Refining an antibody Fv against a bacterial DoxX family protein

The target is a bacterial protein of the DoxX family. The binding site combines a proline-rich loop region with the end of the last helix and the short tail beyond it.

Target sequence: MAWSLLLIRFLAGIFLANGIPHFVHGVSGKPFPSPFAQPPGVGNSSPVVNVLWGSANFVGGCLLLGAMSPYQPGYNGETAALALGALTLALGLAWHFGRVQAARGET

Starting Fv: VH: EVQLVESGGGLVQPGGSLRLSCAASGYNLSTDAIHWVRQAPGKGLEWVGYNYPGDGFTNYNEKFKGRFTISSDKSKNTAYLQMNSLRAEDTAVYYCSRPGLNYGLRYWGQGTLVTVSS VL: DIQMTQSPSSLSASVGDRVTITCRASQAIYNSLAWYQQKPGKAPKLLIYSASNLLTGVPSRFSGSGSGTDFTLTISSLQPEDFATYYCQENFSYPWTFGQGTKVEIK

Backbone model:
């Protein structure tokens, strides 16, 4: 298993996980922080901006799943790398957005 | 019960400095942000900034960046507002406030008056 | 920066009157709006959060409505203790900004 393939699946997991909070808030009609807000990642962006950003992250993740070779789901290193990337980012998002939302009273 | 008590206000000359304190009780300061809001006499409310004592993150209204510094000391359960290069237009009552679980500034101190005058 | 404009700047009303105060944001803030009551010499008191949610302990004669850019605070039957200055405040983006205030006085 090539290191570059494992890295690509890890990055795919990162992008897929990052898309989730933005897409979910956006389709629920709720503002949420994005890189396009003031300050970036701290201020709120509109629901539409969050749908677009979430969708872009999802598309990027899907493209990385198709990179180098077709993704083979199952009990293998590719799936472990994907899951680890997603979990790593999800924990980072929980920490970051926990602080950001505490400033607004959303804890 | 959550209580916030400001102190350190007083009379200061233009160009001077003053440090305000916000003593918190009834909760652990590190779990929530502390906001500073000011009100000039007979005027409306103006947001100054906040500090999240849990990790020290601070966000300022650009109007005050460079002159005002918001900080906290978790061991004393106290937040601070350091004001430098004070001007007459900085004369105001300064409040510290904490959000509730409800997105609003739920808990307020009584305010402390800062007067900047020759 | 978001500009919050309240109307009217002051009003005179009698006990029992229905009072309406409006607040307009310079851009969409969705439901990220709070209303405060302030009496002379006292700190502001939160009445309404997220545009329409009444804080526990605030009398039911207070109500908030609106989303996007136009918001309304309504007092259905004005009481003697309601003579105060009222502020709207957006918490959508930083810096947080307040309306200029609406003073409610005895007619």
């Amino acid at each position: 298993m090539a290191w570059s393939l494992l890295l690509i699946r890890f990055l795919a997991g990162i992008f897929l996980a990052n898309g989730i909070p933005h897409f979910v808030h956006g389709v629920s009609g709720k503002p949420f922080p994005s890189p396009f807000a003031q300050p970036p990642g701290v201020g709120n962006s509109s629901p539409v901006v969050n749908v677009l950003w979430g969708s872009a992250n999802f598309v990027g993740g899907c493209l990385l799943l198709g990179a180098m070779s077709p993704y083979q789901p199952g009990y293998n290193g590719e799936t472990a790398a994907l899951a680890l990337g997603a979990l790593t980012l999800a924990l980072g998002l929980a920490w970051h957005f926990g602080r950001v939302q505490a400033a607004r009273g959303e804890t | 019960e959550v209580q916030l008590v400001e102190s350190g206000g007083g009379l200061v000359q233009p160009g001077g400095s003053l440090r305000l304190s916000c003593a918190a009780s009834g909760y652990n300061l590190s779990t929530d942000a502390i906001h500073w809001v000011r009100q000039a006499p007979g005027k409306g409310l103006e947001w100054v900034g906040y500090n999240y004592p849990g990790d020290g993150f601070t966000n300022y209204n650009e109007k005050f960046k460079g002159r005002f510094t918001i900080s906290s000391d978790k061991s004393k359960n106290t937040a601070y507002l350091q004001m430098n290069s004070l001007r007459a237009e900085d004369t105001a009552v300064y409040y510290c406030s904490r959000p509730g679980l409800n997105y609003g500034l739920r808990y307020w101190g009584q305010g402390t008056l800062v007067t900047v005058s020759s | 920066d978001i500009q919050m404009t309240q109307s009217p700047s002051s009003l005179s009303a009698s006990v029992g009157d229905r009072v309406t105060i409006t607040c307009r944001a310079s851009q969409a803030i969705y439901n990220s709006l709070a209303w405060y009551q302030q009496k002379p010499g006292k700190a502001p008191k939160l009445l309404i959060y997220s545009a329409s949610n009444l804080l526990t302990g605030v009398p039911s004669r207070f109500s908030g409505s609106g989303s996007g850019t136009d918001f309304t605070l309504t007092i259905s039957s004005l009481q003697p203790e309601d003579f105060a200055t009222y502020y709207c405040q957006e918490n959508f983006s930083y810096p947080w900004t307040f309306g200029q205030g609406t003073k409610v006085e005895i007619k």

All structures and binding outcomes here come from calculation, and none from experiment. H: and L: mark the antibody's heavy and light chains, and unprefixed residues belong to the target. Numbering is sequential along each chain and follows no antibody scheme. In the starting model, the heavy chain faces the helix end and tail, from Arg99 to Thr107, while the light chain covers the loop region between Pro31 and Pro47 and also reaches Arg104.

The first step is H:D55E in CDR-H2, where the aspartate lies against Arg99 and forms a salt bridge with it. Predicted affinity is lower. The glutamate cannot be placed reliably, but since the charge is unchanged, its extra length may be the problem.

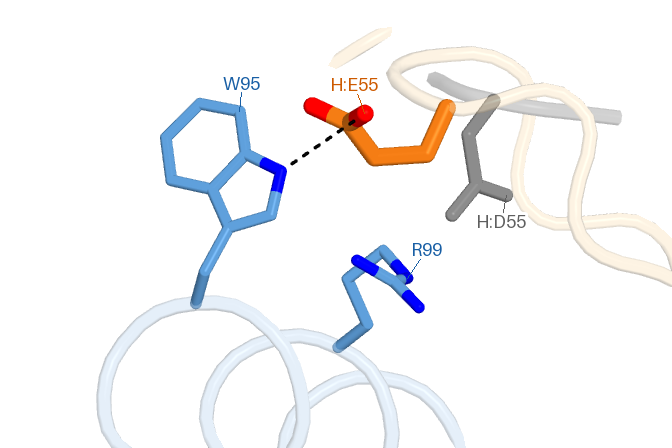
H:D55E near Trp95 and Arg99, with the old side chain gray, the new one orange and target residues blue. Each close-up shows one of several predicted models, with close polar atoms joined by dashes; the text follows the consensus of the predictions, so the two can differ.

Next comes H:Y50D + L:F92Y. H:Tyr50 in CDR-H2 rests on Ala103. L:Phe92 in CDR-L3 contacts Pro31, Asn44 and Ser45, and its backbone hydrogen-bonds to Asn44 and Arg104. The pair is strongly disfavored by the calculation and yields no dependable structure. Burying a charge beside alanine could be costly, though the added hydroxyl could also be responsible.

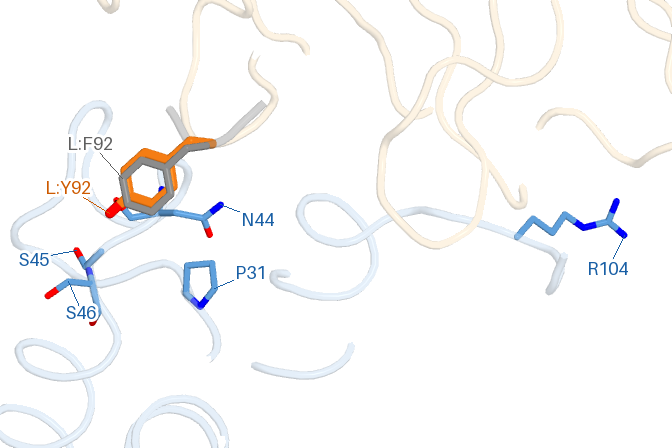
L:F92Y with Pro31, Asn44, Ser45 and Arg104.

H:F57Q + L:Y94W replaces a CDR-H2 phenylalanine that grazes Val42 and Arg99, and a CDR-L3 tyrosine seated on Pro39 and Val42. Predicted affinity decreases sharply. The geometry is uncertain, so crowding by tryptophan cannot be separated from loss of the phenyl ring.

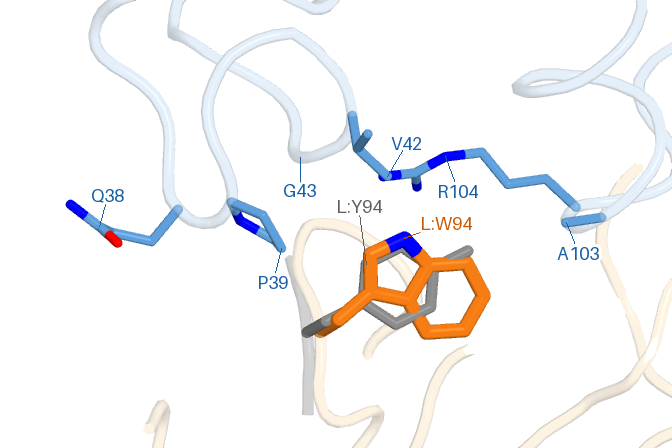
L:Y94W with Gln38, Pro39, Val42 and Gly43.

H:Y103W changes a CDR-H3 tyrosine that leans on Glu106 and hydrogen-bonds to it. The variant underperforms in silico. No trustworthy pose emerges, but the bulkier indole may be a poorer partner for that carboxylate.

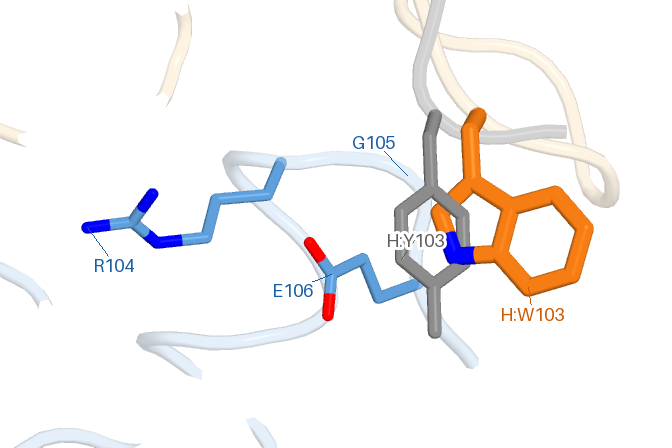
H:Y103W beside Arg104, Gly105 and Glu106.

L:Y94R alters only the tyrosine on Pro39 and Val42. It is predicted to diminish binding greatly. Arginine's position is unresolved, though a flexible, charged side chain is plausibly a poor substitute for a flat ring on this nonpolar patch.

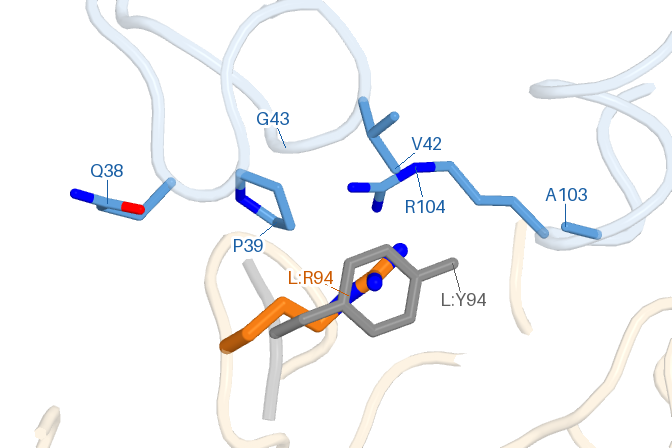
L:Y94R with Gln38, Pro39, Val42 and Gly43.

H:D32L + L:S32Q changes the first CDR of each chain. H:Asp32 only brushes Thr107, and L:Ser32 scarcely reaches Pro31 and Asn44. Predicted affinity is higher, and this design displaces the start as the incumbent, the best so far. H:Leu32 now meets Ala102, while L:Gln32 lies on Pro31 and hydrogen-bonds to Asn44. H:Ala33 gains a main-chain hydrogen bond with Ala102, and L:Phe92 gives up a backbone bond to Asn44. Both new side chains seem to reach underused surface, so neither can take sole credit.

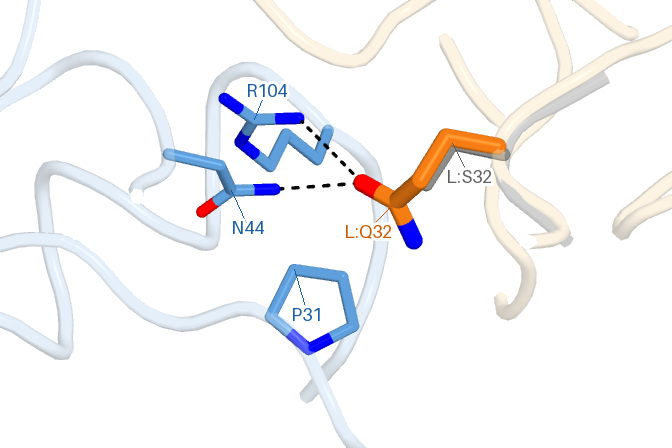
L:S32Q with Pro31, Asn44 and Arg104.

On that background, H:P99I replaces the CDR-H3 proline that sits against Arg104 and Gly105. The calculation strongly disfavors it. There is no reliable model to inspect, but proline may hold the loop in a shape that accommodates the target's tail.

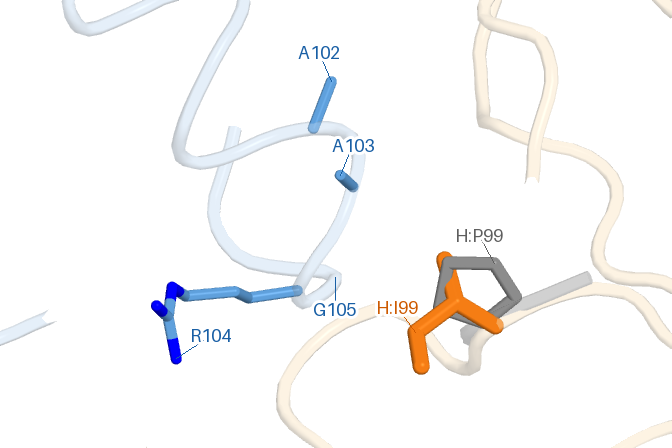
H:P99I alongside Ala102, Ala103, Arg104 and Gly105.

H:Y50I puts an aliphatic side chain in place of the ring on Ala103. Predicted affinity is much lower. The new contacts are uncertain, but the result suggests that hydrophobicity alone is not enough here.

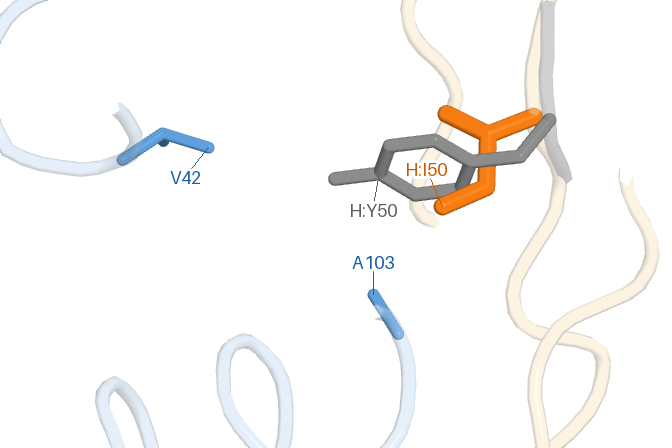
H:Y50I near Val42 and Ala103.

The next step is H:Y103K + L:Q32Y. In the incumbent, H:Tyr103 rests against Arg104, while L:Gln32 touches Pro31 and hydrogen-bonds to Asn44. Predicted affinity is essentially unchanged, so the incumbent stays. The lysine forms a salt bridge with Glu106. The new tyrosine keeps the Pro31 contact but lacks the Asn44 bond. Nearby, L:Phe92 exchanges one Asn44 hydrogen bond for another and leaves Ser45, and L:Tyr94 leaves Gly43. A gain at the tail may be offsetting losses at the loop.

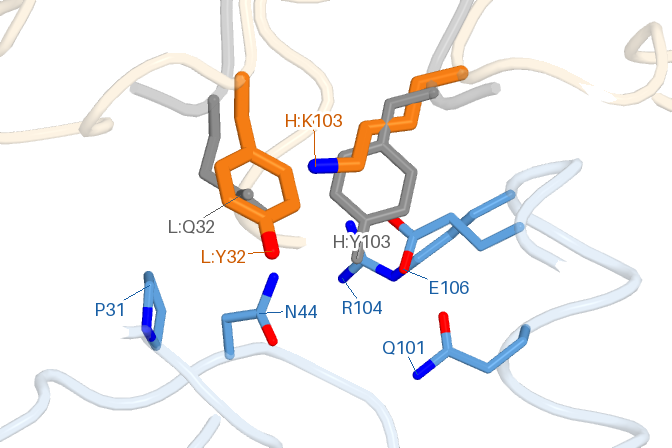
H:Y103K + L:Q32Y with Pro31, Asn44, Arg104 and Glu106.

H:A33V enlarges a CDR-H1 alanine that touches Ala103 and shares a main-chain hydrogen bond with Ala102. It is predicted to boost binding and is carried forward. Valine contacts both alanines, probably filling spare room at the helix end. That apparently outweighs some losses: this model lacks the main-chain bond, H:Leu32 and H:Tyr52 slip off Ala102, and L:Gln32 comes away from Pro31.

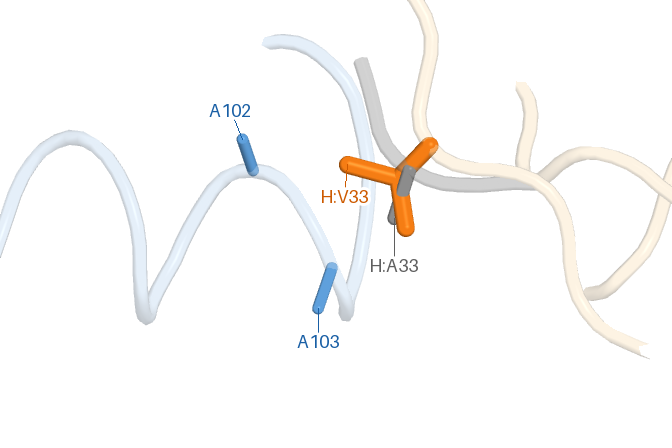
H:A33V beside Ala102 and Ala103.

H:Y50V exchanges the tyrosine on Ala103 for a small branched residue. It underperforms by a wide margin in silico, with no credible pose. As with isoleucine, the likely shortfall is the reach and broad face of the ring.

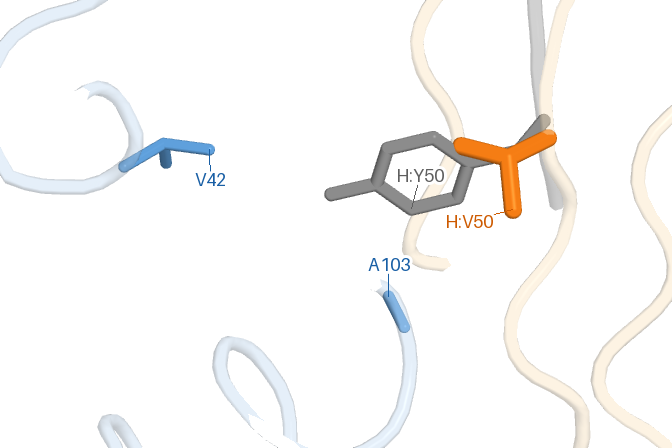
H:Y50V near Val42 and Ala103.

H:Y52D replaces a CDR-H2 tyrosine lying against Arg99. Predicted affinity increases, making this the incumbent. H:Asp52 takes over the Arg99 salt bridge from H:Asp55, the H:Ser30 backbone also bonds to Arg99, and H:Leu32 settles on Ala102 and Gly105. L:Tyr94 loses a main-chain bond with Gln38. The short carboxylate may hold the arginine where CDR-H1 can engage it too.

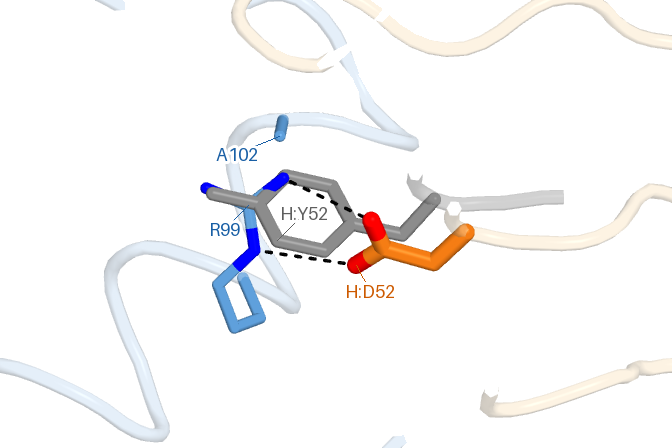
H:Y52D with Arg99 and Ala102.

H:N102S shortens a CDR-H3 residue whose main chain hydrogen-bonds to that of Gly105. It is disfavored by the calculation. Serine preserves the bond, but H:Leu32 loses Gly105, and H:Val33 loses both its packing and its main-chain bond with Ala102, which is present in the incumbent. The effect looks indirect, and the local contact does not explain it.

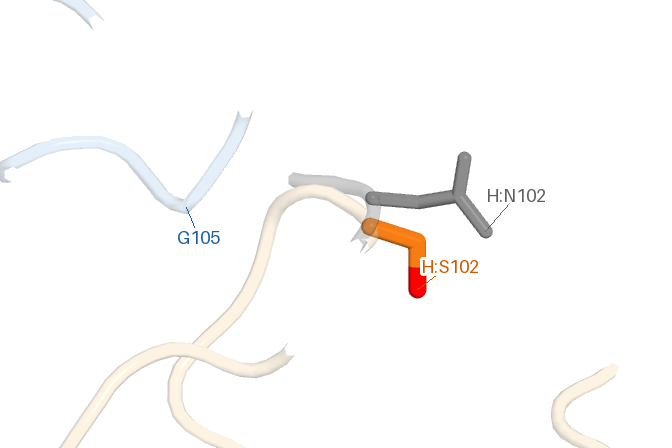
H:N102S next to Gly105.

H:V33A + L:N91E reverts the valine covering Ala102 and Ala103, and changes a CDR-L3 asparagine whose backbone bonds to Arg104. Predicted affinity is far lower. Alanine retains only Ala103, and H:Asp55 no longer touches Arg99. The glutamate keeps the backbone bond but makes no salt bridge. Lost packing fits the earlier result for H:A33V, though an unpaired charge may contribute as well.

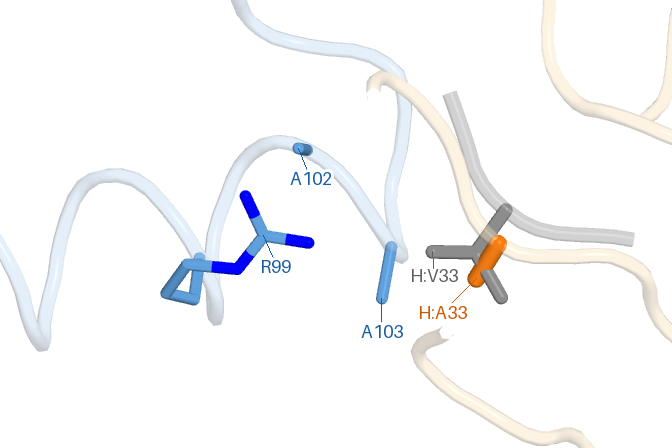
H:V33A with Arg99, Ala102 and Ala103.

H:T31I alters a CDR-H1 threonine in marginal contact with Ala102. It is predicted to diminish binding. The isoleucine's backbone bonds to Arg99 in place of H:Ser30, while H:Leu32 loses Ala102 and Gly105. The loop seems to shift without gaining any packing from the new side chain.

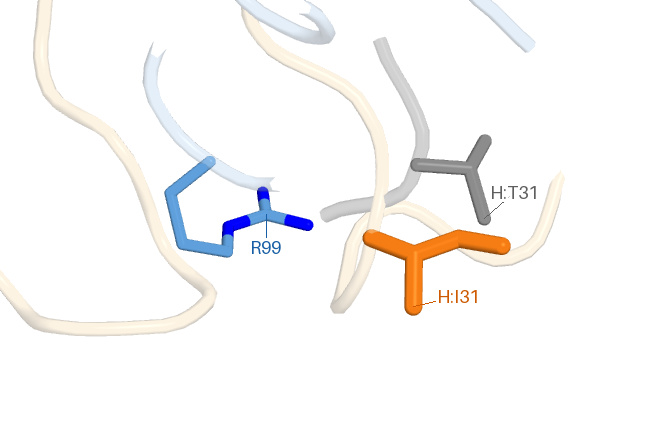
H:T31I near Arg99.

The best design overall carries H:D32L + H:A33V + H:Y52D + L:S32Q. Its predicted affinity is far higher than that of the start, and its interface is modelled with confidence.

Final Fv: VH: EVQLVESGGGLVQPGGSLRLSCAASGYNLSTLVIHWVRQAPGKGLEWVGYNDPGDGFTNYNEKFKGRFTISSDKSKNTAYLQMNSLRAEDTAVYYCSRPGLNYGLRYWGQGTLVTVSS VL: DIQMTQSPSSLSASVGDRVTITCRASQAIYNQLAWYQQKPGKAPKLLIYSASNLLTGVPSRFSGSGSGTDFTLTISSLQPEDFATYYCQENFSYPWTFGQGTKVEIK

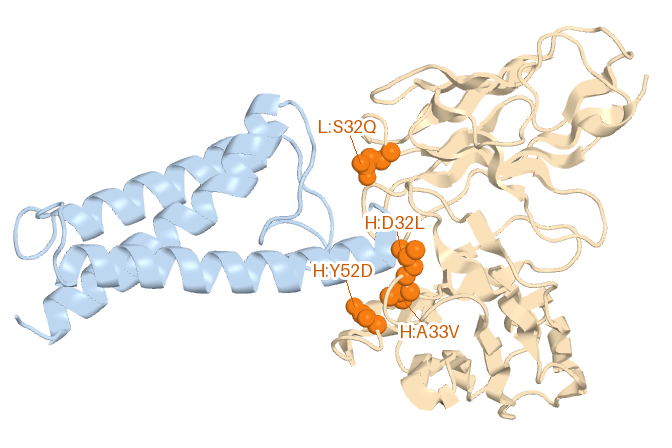
The final complex, with the target pale blue, the Fv pale orange and the side chains that differ from the start as orange spheres.

For this target, the predictions favor close nonpolar packing around Ala102, Ala103 and Gly105, supplied by H:Leu32, H:Val33, H:Tyr50 and H:Pro99, with H:His35 hydrogen-bonding to the Ala103 backbone. Arg99 is well served by a short acidic partner, H:Asp52. Arg104 is held by L:Trp96, H:Pro99, H:Tyr103 and the CDR-L3 backbone, while CDR-H3 makes main-chain bonds with the tail. Glu106 pairs with a hydrogen-bond donor, H:Tyr103, where lysine may also be tolerated. Over the proline-rich region, the models favor the aromatic rings of L:Tyr30, L:Phe92, L:Tyr94 and H:Phe57, with the polar L:Gln32 reaching Asn44.

The predictions argue most strongly against branched aliphatic residues in place of H:Tyr50, isoleucine for H:Pro99 and arginine for L:Tyr94. They also discourage H:T31I and the seemingly conservative H:D55E, H:Y103W and H:N102S. The favored approach is to keep H:Tyr50, H:Pro99 and the light-chain rings, add modest bulk beside the target's alanines, and place a carboxylate where it can reach Arg99.